# Side-chain substitutions in a minibinder for an Rrf2 family regulator

The target is a bacterial transcriptional regulator of the Rrf2 family. The site is a largely helical surface with an adjoining N-terminal loop, and the starting design, a 79-residue minibinder, meets it mainly through its third helix.

Target sequence: MSSFRFRKKTEYGMMMMSLLAKEGKGGLVSVRAMQEFGLPRSFLVKIARDLIRAKLIVPKEGRGGGYTITKDPAMISLKQVVEAIDGEMATTACLIHGTKKCPMEATCPHKSMMGKLTDEIGEVLAKYKLTDFENK

Starting binder sequence: GEEEEEEEEEEEEEESEEELDAIEEAMIALYKAMVKELKKIARETGDPGVKLRAEIRVILYKIAIRFLERRLRRRQQQQ

Every structure and binding outcome here is computed, and none is measured. Each candidate is built from and compared with the template, the best design so far.

## Glu19Tyr and Leu30Ile

Problem: Are Glu19Tyr and Leu30Ile a good or bad idea for binding?

Solution: Neither, really. Predicted binding holds steady, so the template stays. On the binder's second helix, Tyr19 finds target His110, where glutamate had no lasting partner. Meanwhile, position 30 loses its faint touch on target Phe4 and binder Ile23 leaves target Met113, perhaps offsetting the gain.

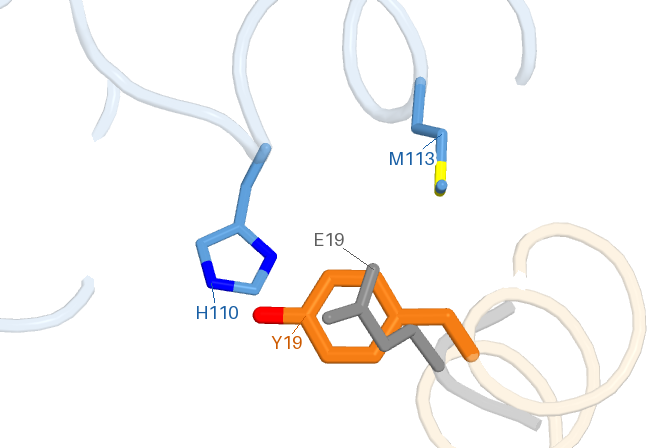
Glu19Tyr near target His110 and Met113, with the old side chain gray, the new one orange and target residues blue. These views use one predicted model apiece and draw its polar contacts as dashes; the text follows the consensus of the predictions, so the two can differ.

## Arg53Ile

Problem: Does Arg53Ile make the binder less effective?

Solution: Yes, it is predicted to be less effective. Arg53, on the third helix, forms a salt bridge with target Glu11 and rests against target Tyr12 and Met15. Isoleucine cannot pair with a charge, which may be why the candidate finds no reliable pose.

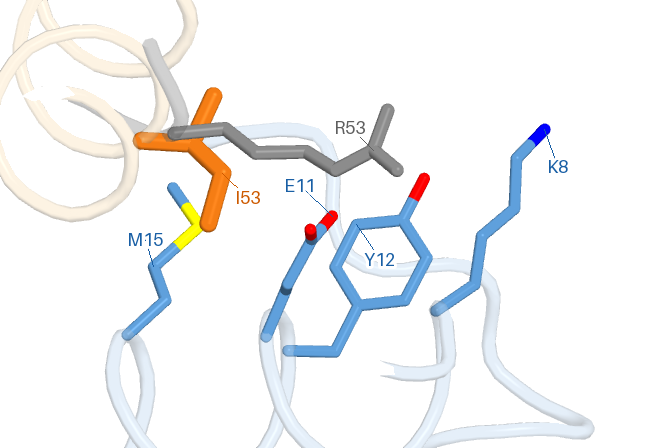
Arg53Ile beside target Lys8, Glu11, Tyr12 and Met15.

## Pro48Lys, Glu55Arg and Leu60Met

Problem: Does the Pro48Lys, Glu55Arg and Leu60Met candidate gain or lose affinity?

Solution: It gains predicted affinity and becomes the template. All three sit on the third helix. Lys48 keeps proline's contact with target Phe37 and adds a salt bridge to target Glu36. Flexible Met60 retains target Phe6 and Met14 while also reaching Glu11, and Arg55 grazes target Phe133.

The binder shifts too, pairing its Arg70 with target Glu123 while its Leu20 and Ile23 leave target Met113. No single substitution can claim the gain.

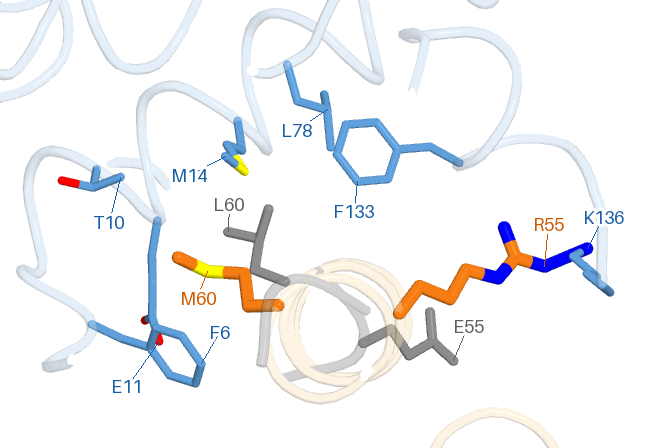
Leu60Met and Glu55Arg with target Phe6, Glu11, Met14 and Phe133.

## Arg53Tyr

Problem: How would Arg53Tyr change the interaction?

Solution: It would be expected to weaken it, and the binder's placement becomes uncertain. Tyrosine offers a ring and a hydroxyl but, like isoleucine, no positive charge. Both results suggest that the salt bridge to target Glu11 matters here.

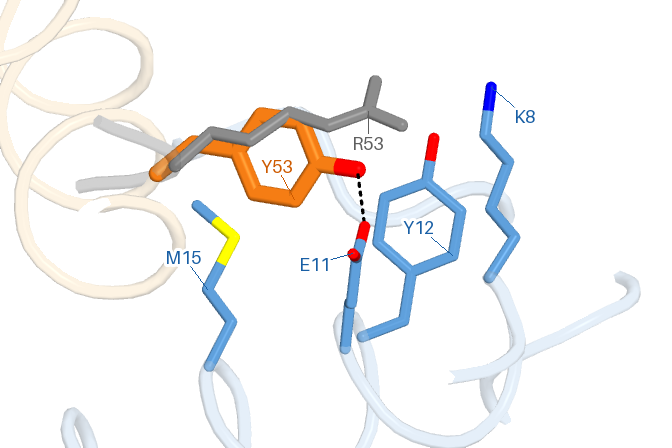
Arg53Tyr near target Glu11, Tyr12 and Met15.

## Met60Asp

Problem: Does Met60Asp favor binding or disfavor it?

Solution: The prediction strongly disfavors it, leaving no dependable pose. Binder Met60 lies against target Phe6, Met14 and Glu11. Aspartate probably pays twice, burying a charge among greasy side chains and placing it near another acid.

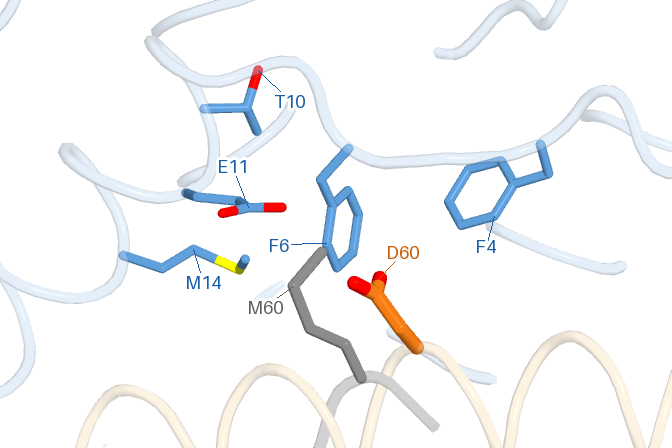
Met60Asp among target Phe6, Glu11 and Met14.

## Leu52Ile and Ile59Val

Problem: After Leu52Ile and Ile59Val, how well does this binder bind?

Solution: Probably less well, according to the prediction, which cannot place it confidently. In the template, Leu52 nestles against target Met15, Leu19 and Phe37, and Ile59 against target Tyr128 and Phe133. Isoleucine branches nearer the backbone than leucine and may fit poorly, but valine's shorter reach could also contribute.

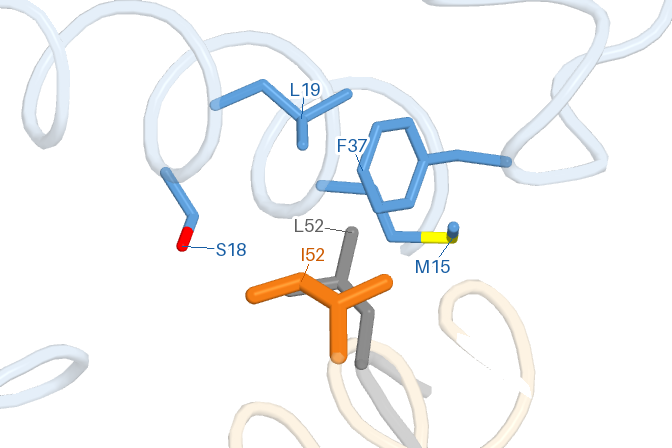
Leu52Ile with target Met15, Ser18, Leu19 and Phe37.

## Lys48Arg, Gly49Ala and Ile59Ala

Problem: Is combining Lys48Arg, Gly49Ala and Ile59Ala a good idea?

Solution: A bad idea; predicted binding drops and no clear pose emerges. Arginine preserves the charge facing target Glu36 but changes its shape. Ala49 adds a methyl where glycine skims target Met15 and Phe37, while Ala59 removes most of the side chain that meets target Tyr128 and Phe133. Any of these could be responsible.

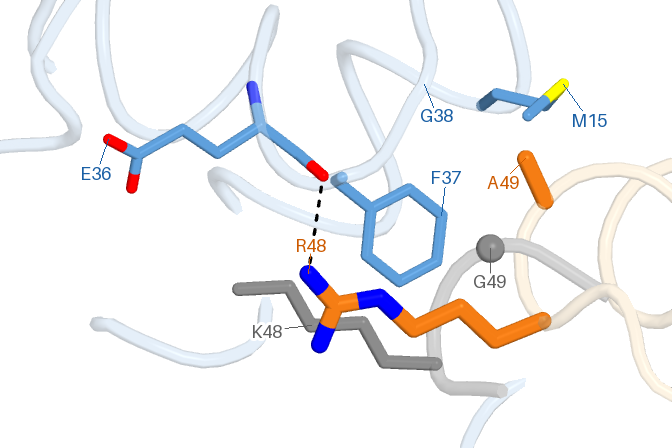
Lys48Arg and Gly49Ala near target Met15, Glu36 and Phe37.

## Lys48Arg and Ile56Leu

Problem: Do Lys48Arg and Ile56Leu make the binder less effective?

Solution: Yes, modelled binding is weaker, with the pose unresolved. Binder Ile56 sits mid-interface against target Met14, Met15 and Phe133. Leucine is similarly greasy but branches differently, so shape may matter, though the accompanying change opposite target Glu36 clouds that inference.

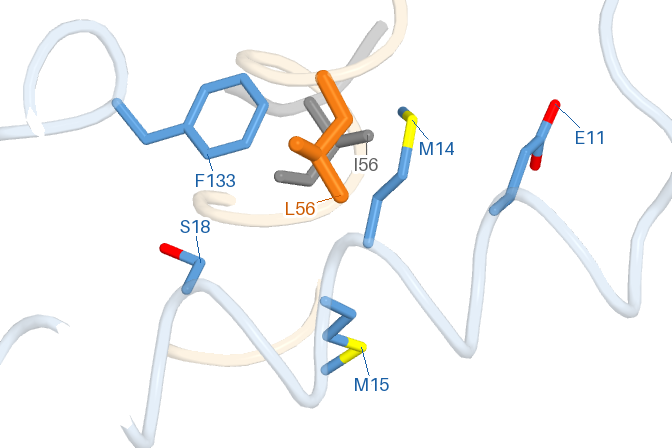
Ile56Leu among target Met14, Met15 and Phe133.

## Arg57Tyr

Problem: Does the Arg57Tyr candidate gain or lose affinity?

Solution: It loses predicted affinity, and its position on the target is doubtful. Binder Arg57 lies along target Glu11 and forms a salt bridge with it. A neutral ring cannot replace that pairing, suggesting that this acid is best met by both binder arginines, 53 and 57.

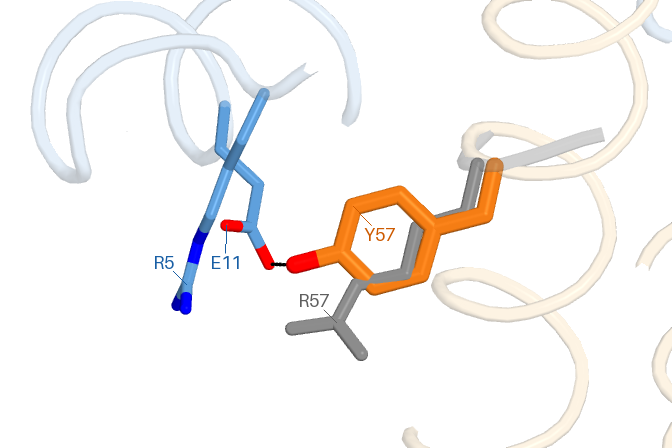
Arg57Tyr beside target Arg5 and Glu11.

## Ile59Val and Phe67Tyr

Problem: How would Ile59Val and Phe67Tyr change the interaction?

Solution: They would strengthen it, by prediction, and both enter the template. Val59 keeps target Phe133 but releases Tyr128. Farther along the helix, Tyr67 keeps phenylalanine's contacts with target Leu117, Glu120 and Ile121 but releases Phe4. These losses do not explain the gain. Valine is evidently tolerated, which casts suspicion on Leu52Ile in the earlier pairing.

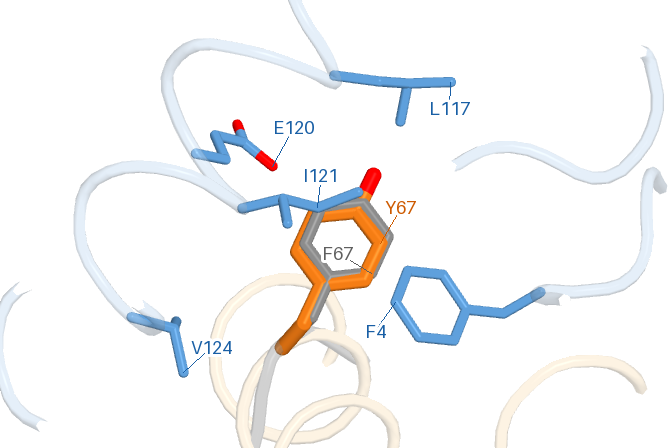
Phe67Tyr with target Phe4, Leu117, Glu120 and Ile121.

## Lys48Arg and Arg55Tyr

Problem: Do Lys48Arg and Arg55Tyr favor binding or disfavor it?

Solution: They disfavor it heavily in the model, which offers no trustworthy pose. Binder Arg55 only brushes target Phe133, so its contacts say little about so large a drop. Arg48, replacing the lysine paired with target Glu36, has now accompanied several losses but has never been tested alone.

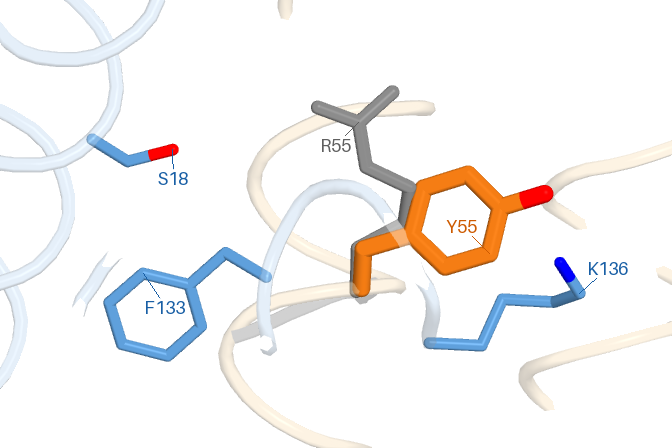
Arg55Tyr near target Ser18, Phe133 and Lys136.

## Glu24Val and Arg71His

Problem: After Glu24Val and Arg71His, how well does this binder bind?

Solution: Less well than before, the prediction suggests. Position 24, on the second helix, has no steady partner either way. Arg71 rests on target Leu117, which the shorter histidine hardly reaches. Binder Arg70 also loses its salt bridge to target Glu123 and its contact with Val124, so that end of the third helix may be looser.

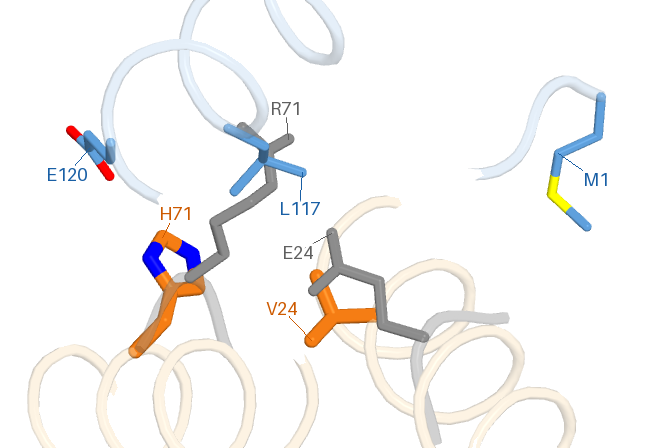
Arg71His and Glu24Val with target Met1, Leu117 and Glu120.

## Glu11Leu

Problem: Is Glu11Leu, in the binder's first helix, a good or bad idea?

Solution: Neither; computed binding is about the same, and the template is unchanged. This binder position makes no consistent target contact as glutamate or leucine, so the new hydrophobic surface apparently has nothing to cover.

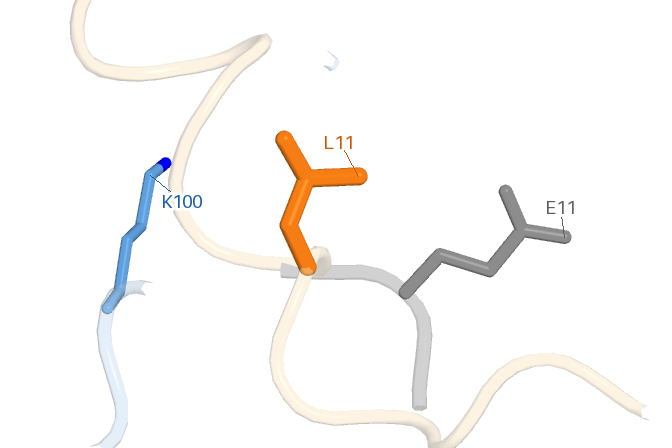
Glu11Leu with target Lys100, the old binder overlaid on the new pose.

## Ala64Ile

Problem: Does Ala64Ile make the binder less effective?

Solution: No, it is predicted to be more effective, and Ile64 joins the template. Alanine reaches only target Phe4, whereas isoleucine also touches Phe6 and Ile121, plausibly filling spare hydrophobic space. The pose shifts, bringing the second helix against target Met113 and Leu117 while separating binder Arg70 from target Glu123.

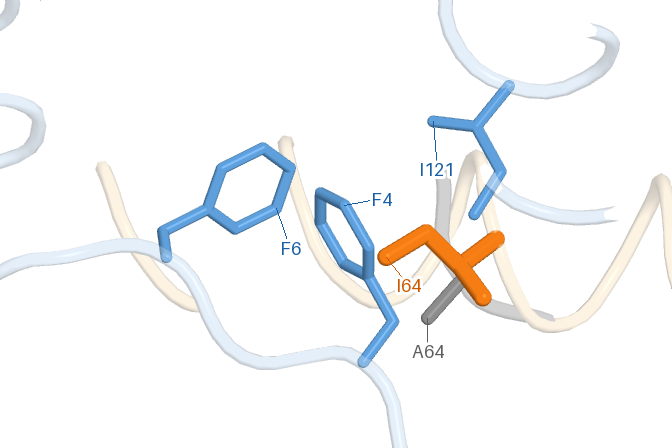
Ala64Ile among target Phe4, Phe6 and Ile121.

## Arg66Glu

Problem: Does the Arg66Glu candidate gain or lose affinity?

Solution: It gains affinity in the prediction and becomes the template. Binder Arg66 scarcely meets target Tyr128, while glutamate leans on target Val124 and forms a salt bridge with Lys127. Facing that lysine with an opposite charge likely helps. The binder moves again, improving third-helix packing but giving up the second helix's newly gained contacts.

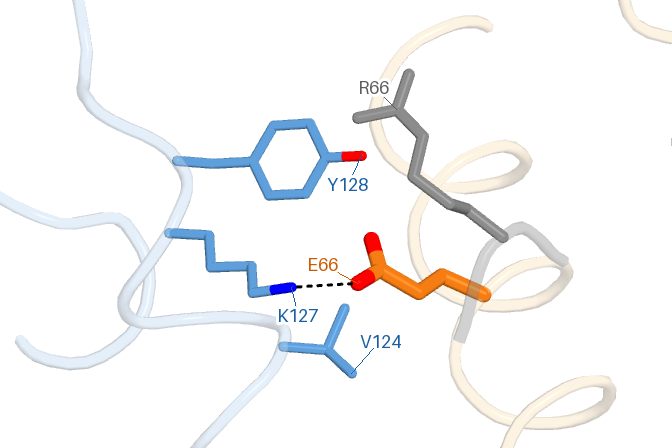
Arg66Glu beside target Val124, Lys127 and Tyr128.

## Ile63Trp and Arg71His

Problem: How would Ile63Trp and Arg71His change the interaction?

Solution: They would be expected to weaken it greatly, and no convincing pose remains. Binder Ile63 is surrounded by target Phe6, Val124, Leu125 and Tyr128, where tryptophan may be too bulky. Arg71 only skims target Ser2 and Glu120, but histidine there accompanied an earlier loss too, so the cause may be shared.

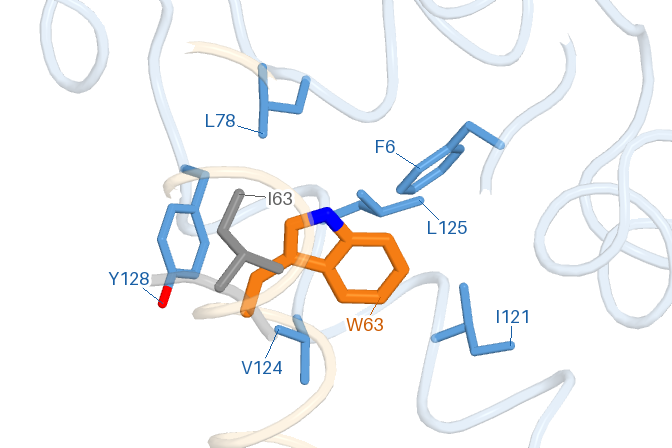
Ile63Trp among target Phe6, Val124, Leu125 and Tyr128.

## Ile56Val and Tyr67Leu

Problem: Do Ile56Val and Tyr67Leu favor binding or disfavor it?

Solution: They favor predicted binding, and both are kept. Val56 preserves isoleucine's branching near the backbone and its contacts with target Met14, Met15 and Phe133. Leu67 retains tyrosine's contacts with target Phe4 and Ile121 and trades Glu120 for Val124, a better match for a nonpolar side chain. Binder Ile64 and Leu68 also settle onto target Phe4. The smaller residues may seat the helix better, though their effects cannot be separated.

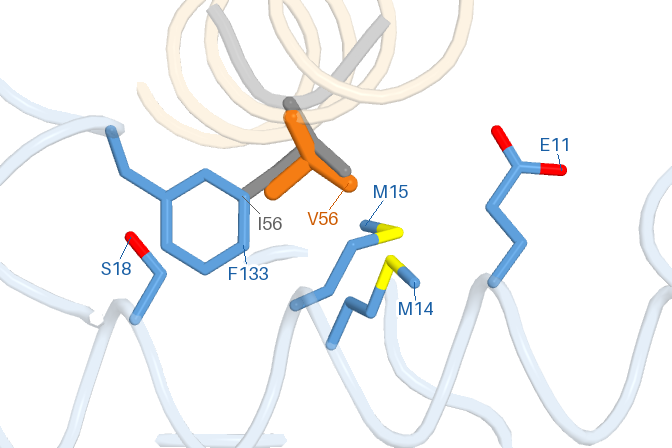
Ile56Val with target Met14, Met15 and Phe133.

## The resulting design

That last candidate is the best overall, with a confidently modelled interface and far better predicted binding than the start. It carries Pro48Lys, Glu55Arg, Ile56Val, Ile59Val, Leu60Met, Ala64Ile, Arg66Glu and Phe67Leu.

Final binder sequence: GEEEEEEEEEEEEEESEEELDAIEEAMIALYKAMVKELKKIARETGDKGVKLRARVRVVMYKIIIELLERRLRRRQQQQ

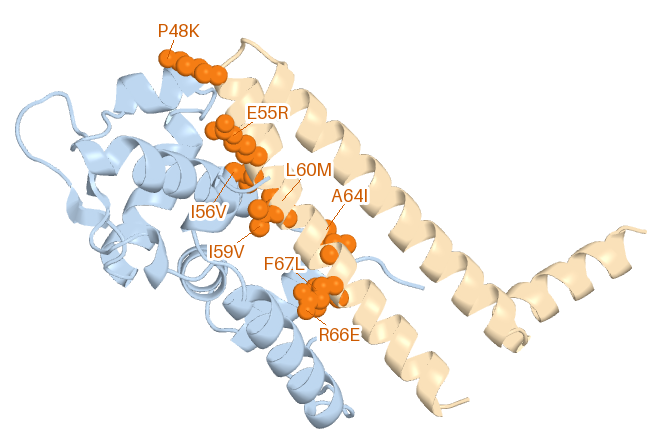
The final complex, with the target pale blue, the binder pale orange and side chains that differ from the start as orange spheres.

## What this target wants

The predictions favor a helix with a stripe of modestly sized hydrophobic side chains. Binder Leu52 and Val56 cover the patch around target Met15, Val59 meets target Tyr128 and Phe133, and Met60, Ile63, Ile64 and Leu67 cover the surface running from target Phe4 and Phe6 to Ile121 and Leu125.

Around that stripe they favor complementary charges: binder Lys48 for target Glu36, Arg53 and Arg57 for target Glu11, and Glu66 for target Lys127. In the final model, binder Arg55, Arg70 and Arg74 also pair with target Glu134, Glu123 and Glu120, respectively.

They argue against an acid at binder position 60 and against neutral replacements for Arg53 or Arg57. More tentatively, since these appeared only in combinations, they discourage Arg48, Ile52, Tyr55, Leu56, Ala59, Trp63 and His71 in the binder.